A nanobody on a helical surface has to fit against exposed hydrocarbon while accommodating the long, charged side chains around it. That was the problem posed by a coiled coil domain-containing protein from a Saprospirales bacterium. Structures and outcomes here were computed rather than measured, so every effect on binding should be read as a prediction.

Target sequence: MDRDEFKSKAKKQINELFDRIEELEKKQEEVKHTADKKYEEQLKKLKEEKSMLKKRYEELEDVAEERWDEARDAFNKSADSFQKGFNELASIVRL

Starting nanobody: QVQLVESGGGLVQAGGSLRLSCTASGRTSGINALAWFRQAPGKERDRVSAIFPYSDSTWYHDSVKGRFTISRDNAKNTVYLQMNSLKPEDTAVYYCAAAVEIGSRWGDLKTYWGQGTQVTVSS

Predicted complex (target, then binder):
Amino acid sequence: MDRDEFKSKAKKQINELFDRIEELEKKQEEVKHTADKKYEEQLKKLKEEKSMLKKRYEELEDVAEERWDEARDAFNKSADSFQKGFNELASIVRL
Amino acid sequence: QVQLVESGGGLVQAGGSLRLSCTASGRTSGINALAWFRQAPGKERDRVSAIFPYSDSTWYHDSVKGRFTISRDNAKNTVYLQMNSLKPEDTAVYYCAAAVEIGSRWGDLKTYWGQGTQVTVSS
């Protein structure tokens, strides 16, 4: 079933995101002398996007069939925005 | 597979200006950050300024704030460092760097470096 398969993949994606955020937080502590305000601002923004992505996933759980496409698209958009923000934060640490 | 080529370095008197350019080629769609670093003789390489395409935001080291400006060409493959009010302390080899996505995992990045361009500021 497309909805059940999508929800399963979405849950795996969210769990991976939790692990990767923890990795980024560790890197900030390790490079404290080179970290700056930009990193802290981006990390805070990313944590807000994490909360929004979790909310979008919860909306998938019991959404009515006629609203499924809308909820799925909202989750996908939130996940894409999070991925772009995550990669940018990682580049701040890298450089 | 990103190549970075710097230009615009040279000799200038204190108080003068220079504009550095860095052109990226190859797989540029994966660039997540572009930065200028500098390294003076006997010193470590320091980050001078950076630009982050996704957020369209910039960062400056305190020693250059108000004097240097990083910017991008609308064509998206060139980054600039406008250096004003230059001081002898700004003398260094300036390097362009890019953080580029590699592979499929989130946050897998590689740093690519240019060969550098010499900036010399005389008294």

Numbering ran sequentially along each chain, without an antibody scheme. Each step made one substitution in the current lead, initially the starting nanobody.

The first step, Ser55Asp, changed a CDR2 serine whose backbone and side chain hydrogen-bonded to target Glu88. Predicted binding came out at parity with the current lead, which stayed in place. Aspartate formed a salt bridge with target Lys45 but put a negative charge beside Glu88, and the two effects may have cancelled.

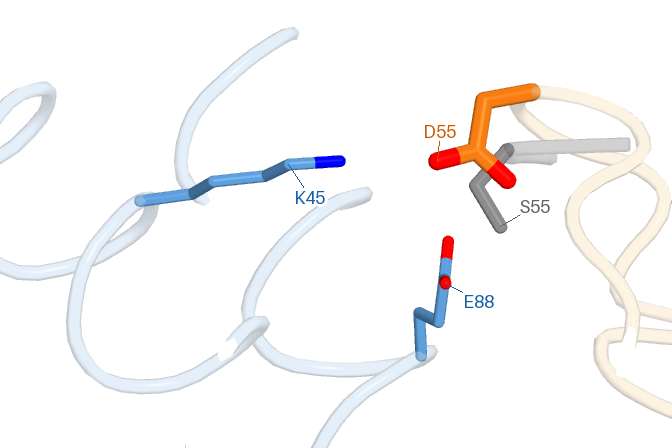
Ser55Asp near target Lys45 and Glu88, with the old side chain gray, the new one orange and target residues blue. The close-ups each come from a single predicted structure, whose polar contacts are dashed; the text follows the consensus of the predictions, so the two can differ.

Phe52His altered a CDR2 ring that lay against target Lys38, Glu88 and Ile92. In this variant the modelled interaction was weakened, and it was dropped. Histidine could not be placed with confidence. A smaller, more polar ring probably covered the isoleucine and the hydrocarbon stems of the charged residues less well.

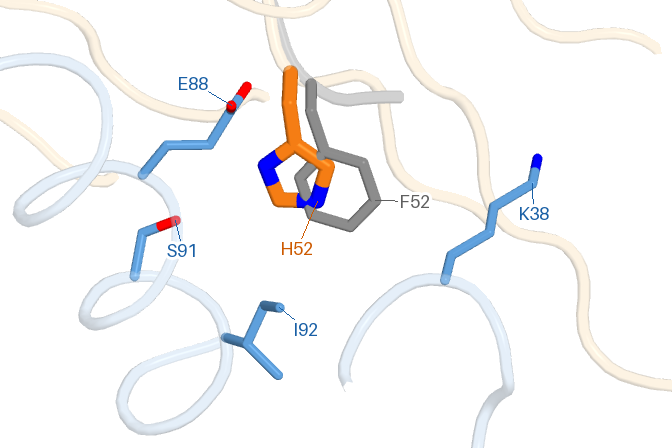
Phe52His with target Lys38, Glu88, Ser91 and Ile92.

Ala33Leu enlarged a CDR1 residue that only grazed target Ser91 and Leu95. The substitution left the predicted interaction about where it was and was not kept. Leucine packed against both residues, while binder Ala97 gained contact with Leu95 and binder Ala99 lost it, suggesting that packing had mainly been redistributed.

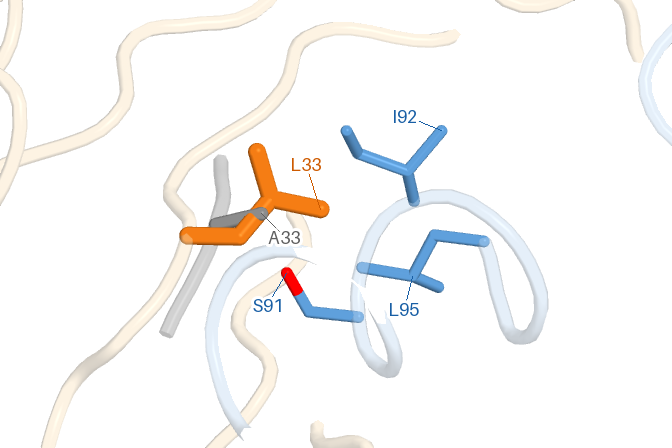
Ala33Leu with target Ser91, Ile92 and Leu95.

Tyr54Glu replaced a CDR2 tyrosine that hydrogen-bonded to target Ser81 and rested on Lys84, Gly85 and Glu88. Computed binding held steady, and tyrosine stayed. Glutamate made a salt bridge with Lys84, perhaps compensating for the ring's lost contacts.

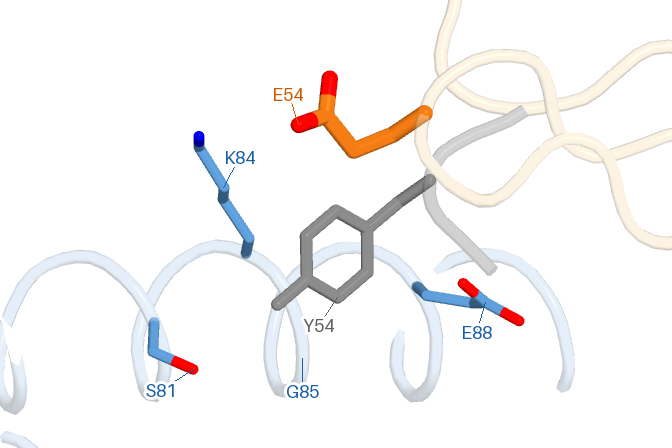
Tyr54Glu with target Ser81, Lys84, Gly85 and Glu88.

Thr58Leu changed a CDR2 residue at the very edge of target Lys38. The predicted association was on par with the current lead, which was retained. Leucine found no lasting contact, so its extra hydrocarbon apparently went unused.

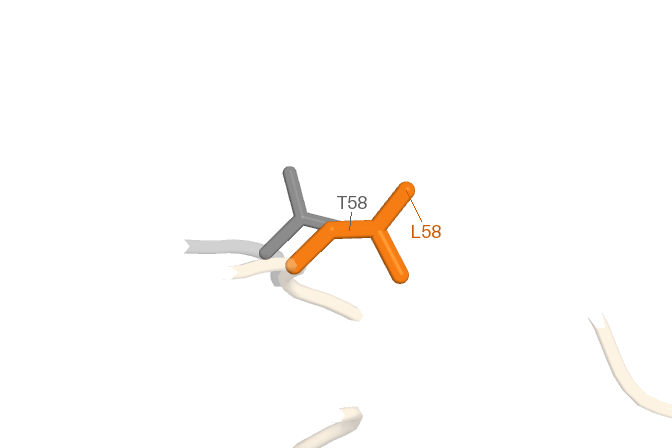
Thr58Leu, with no target residue close enough to draw.

Ala98Glu put a charge at a CDR3 position with no regular target contact. Expected affinity stood level with the current lead, and alanine remained. Glutamate also stayed clear of the target. Elsewhere, binder Arg105 gained a salt bridge to target Glu23 and binder Tyr54 lost its hydrogen bonds to target Ser81, possibly an even trade.

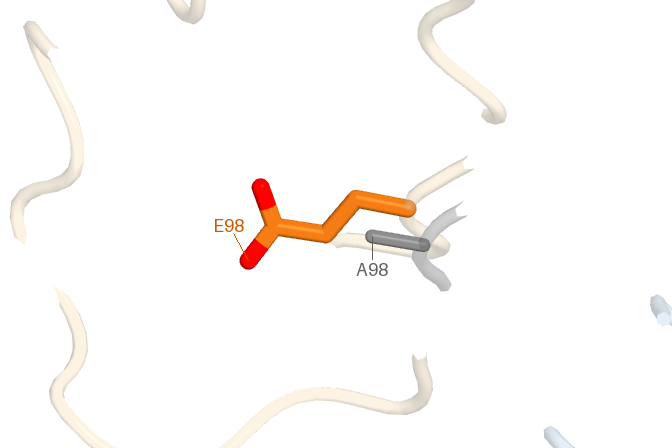
Ala98Glu, with no target residue within drawing range.

Ala33Met returned to the alanine just within reach of target Ser91 and Leu95. The result was a predicted gain in binding, and this variant became the current lead. Methionine packed on both residues, and binder Trp59 settled against target Ala35 and Lys38. Since leucine had reached Ser91 and Leu95 without benefit, methionine's flexible, unbranched shape may have mattered more than bulk.

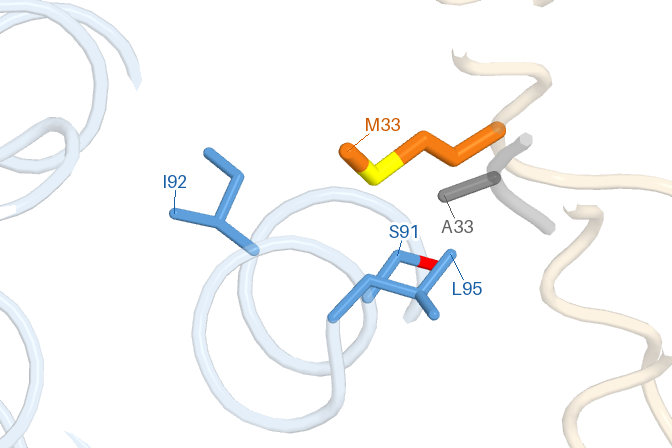
Ala33Met with target Ser91, Ile92 and Leu95.

Ala99Val enlarged a CDR3 alanine that had packed on target Ser91 and Leu95 in the starting complex. The modelled interaction was strengthened, and valine was carried forward with Met33. It contacted target Ser91 and Arg94, while binder Arg47, Ala50 and Trp59 closed around target Leu95 and binder Tyr54 lost some packing. The added bulk seemed to seat the nanobody more snugly around the target's terminal leucine.

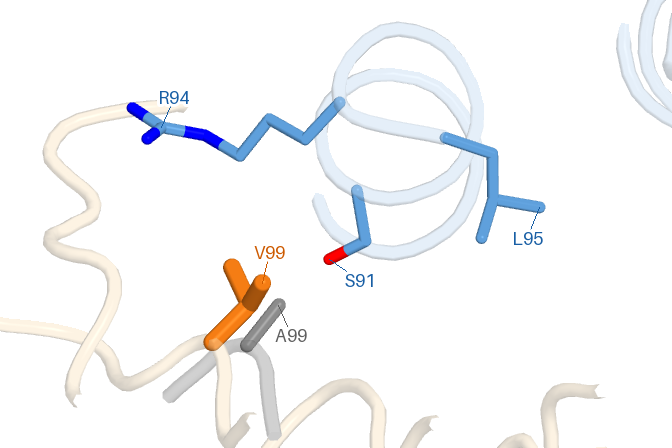
Ala99Val with target Ser91, Arg94 and Leu95.

Thr58Ala trimmed the threonine that brushed target Lys38. It left predicted binding essentially alone and was not adopted. Alanine, like leucine, made no persistent contact, consistent with a side chain that contributed little to the interface.

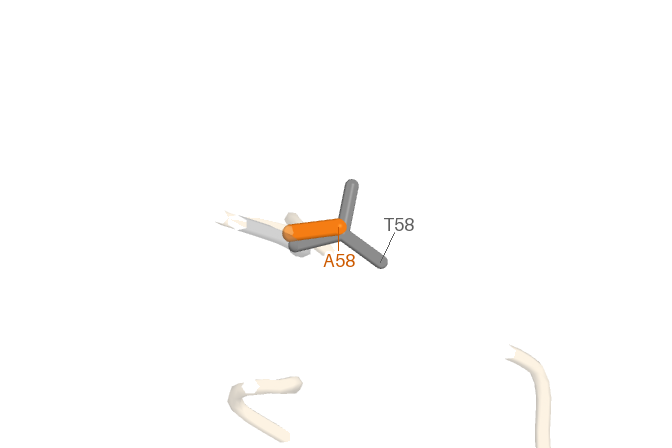
Thr58Ala, with no target residue near enough to show.

Trp106Pro replaced a large CDR3 ring that lay across target Gln13, Leu17, Phe82, Gln83 and Phe86. Computed binding was higher, and proline joined Met33 and Val99 in the current lead. It packed on target Glu16, Leu17, Arg20, Gln83 and Phe86, with a backbone hydrogen bond to Arg20. Beside it, the backbone of binder Ser104 bonded to target Gln83, and binder Arg105 formed a salt bridge with target Glu16. The compact, rigid ring probably shaped the loop for these polar contacts while still covering the hydrophobic patch.

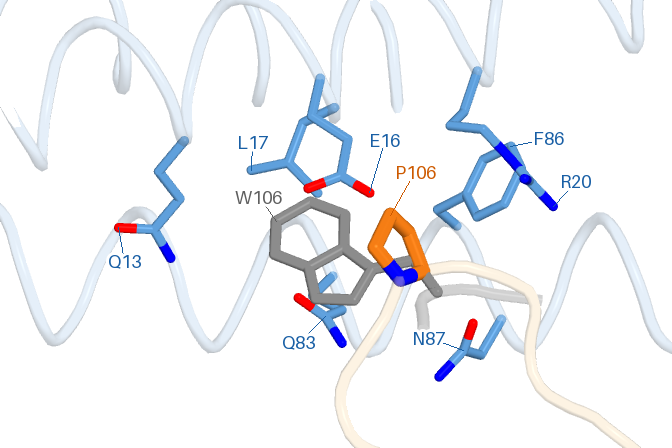
Trp106Pro with target Gln13, Glu16, Leu17, Arg20, Gln83, Phe86 and Asn87.

Trp59Phe shrank a CDR2 ring that now spanned target Thr34, Ala35, Lys38 and Leu95. The predicted association was strongly disfavored relative to the current lead, so tryptophan stayed. Phenylalanine held no stable contact, and binder Arg47 lost its hold on target Thr34 and Leu95. The broad indole seemed necessary to bridge the target's loop and its chain end.

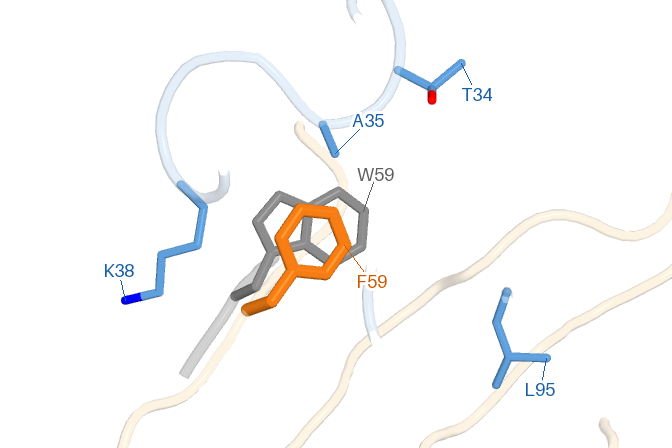
Trp59Phe with target Thr34, Ala35, Lys38 and Leu95.

Met33Leu exchanged the methionine packed on target Ser91 and Leu95. Expected affinity fell below that of the current lead, and methionine was retained. Leucine touched the same residues, so the contacts did not explain the loss, although it agreed with the earlier results at this position.

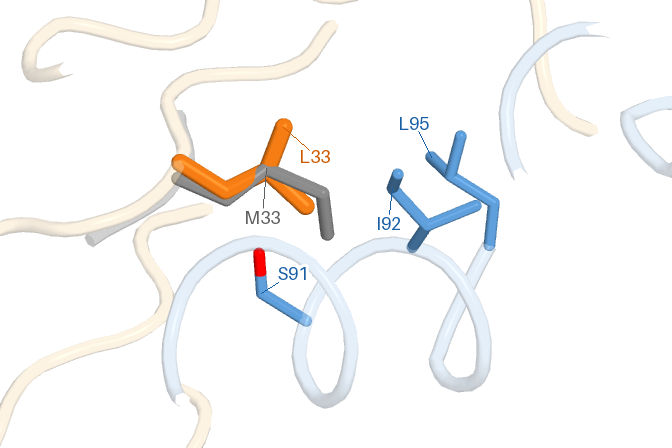
Met33Leu with target Ser91, Ile92 and Leu95.

Tyr54Asn shortened the tyrosine, which by then hydrogen-bonded to target Ser81 and leaned on Lys84. Modelled binding was at parity with the current lead, and the substitution was set aside. Asparagine only skimmed target Glu88, and binder Ser55 lost its backbone bond to that residue. The tyrosine's contacts appeared dispensable.

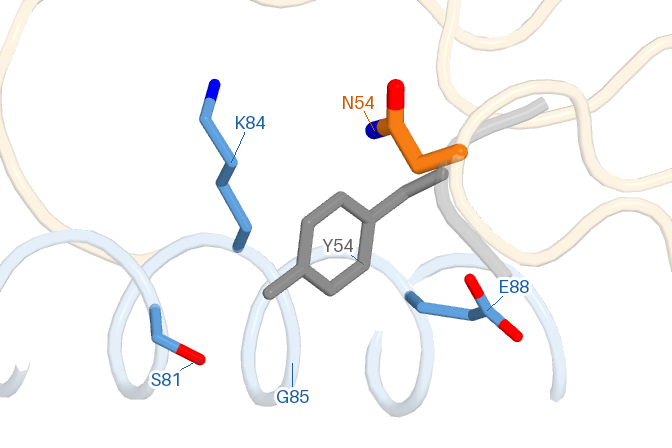
Tyr54Asn with target Ser81, Lys84, Gly85 and Glu88.

Ser55Gly removed the hydroxyl that, along with the backbone, bonded to target Glu88. The predicted interaction was preserved, and serine remained. Glycine kept the backbone bond, suggesting that the hydroxyl added little, perhaps because water competes well for an exposed carboxylate.

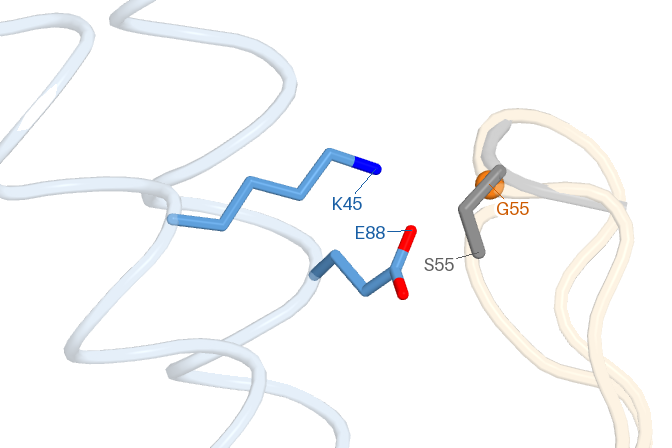
Ser55Gly with target Lys45 and Glu88.

Gly107Phe added a ring to a CDR3 residue whose backbone hydrogen-bonded to target Asn87. This weakened the computed interaction and was discarded. Phenylalanine packed on target Leu17, Arg20, Gln83 and Phe86, but the Asn87 bond disappeared, as did the links from binder Ser104 and Arg105 to target Gln83 and Glu16. The ring probably crowded the patch already occupied by binder Pro106 and distorted the loop.

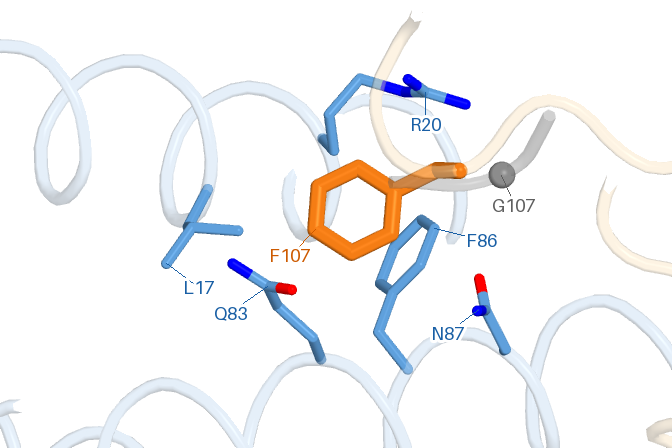
Gly107Phe with target Leu17, Arg20, Gln83, Phe86 and Asn87.

Tyr54Gln again replaced the tyrosine touching target Ser81 and Lys84. Predicted binding was steady, leaving the current lead unchanged. Glutamine kept the Lys84 packing without the Ser81 bond, further evidence that this position tolerated varied polar side chains.

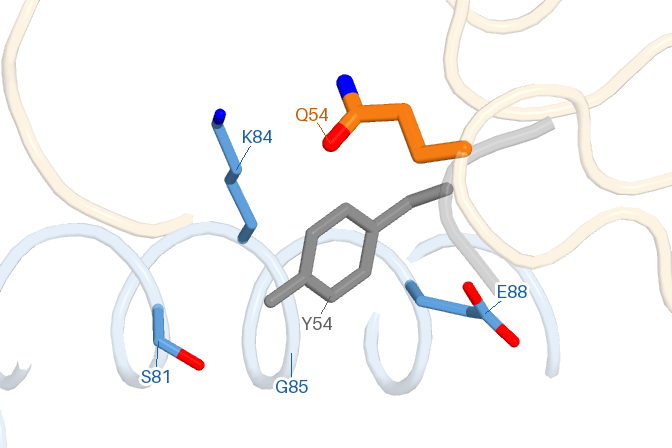
Tyr54Gln with target Ser81, Lys84, Gly85 and Glu88.

Ala50Gly removed a CDR2 methyl group that rested on target Leu95. The modelled association was disfavored relative to the current lead, and alanine was kept. Glycine lost the contact, and binder Met33 and Phe37 also came away from Leu95. Despite new contacts elsewhere, the methyl seemed to be a needed part of the pocket around that leucine.

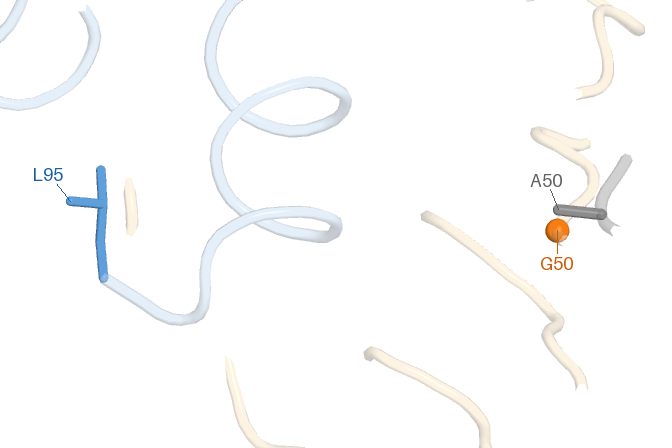
Ala50Gly with target Leu95.

Lys110Arg swapped a CDR3 lysine that was scarcely in contact with target Arg94. Expected affinity stood level with the current lead, and lysine stayed. Arginine was equally marginal and carried the same charge, which probably explained the small effect.

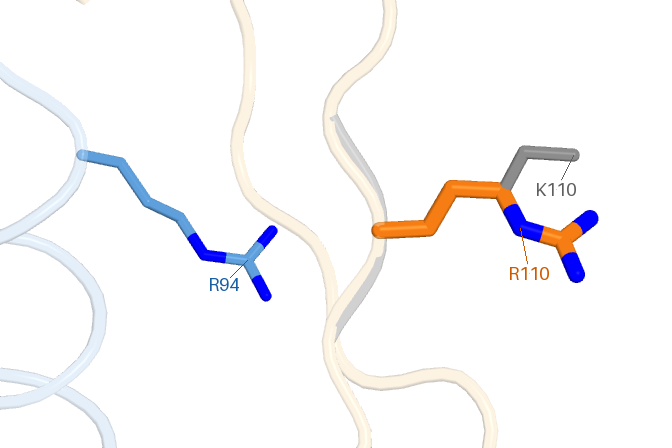
Lys110Arg with target Arg94.

The best design overall carried Ala33Met, Ala99Val and Trp106Pro. It was predicted to bind far better than the starting nanobody, and its interface was modelled with confidence.

Final nanobody: QVQLVESGGGLVQAGGSLRLSCTASGRTSGINMLAWFRQAPGKERDRVSAIFPYSDSTWYHDSVKGRFTISRDNAKNTVYLQMNSLKPEDTAVYYCAAVVEIGSRPGDLKTYWGQGTQVTVSS

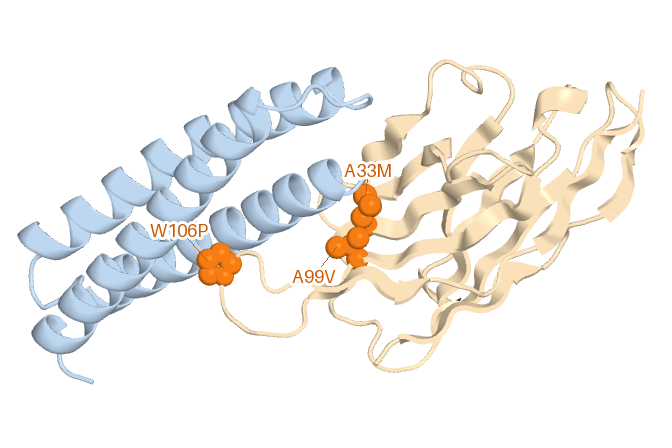
The whole final complex, with the target pale blue, the binder pale orange and the side chains that differ from the start as orange spheres.

The predictions favored, above all, a close-fitting hydrophobic pocket for target Leu95, lined by binder Met33, Phe37, Arg47, Ala50 and Trp59. They preferred flexible methionine at 33, a methyl at 50 and the full indole at 59, with valine at 99 against target Ser91 and Arg94 and phenylalanine at 52 over target Lys38, Glu88 and Ile92. At the target patch around Leu17 and Phe86, they favored compact proline at 106 followed by glycine at 107, which left the loop able to make polar contacts with target Glu16, Arg20, Gln83 and Asn87.

Binder positions 54, 55, 58, 98 and 110 tolerated the substitutions tried, and new salt bridges from 54 or 55 brought no predicted gain. The changes to avoid, by these predictions, were shrinking residue 50 or 59, putting leucine in place of Met33 or histidine at 52, and crowding the loop with a ring at 107.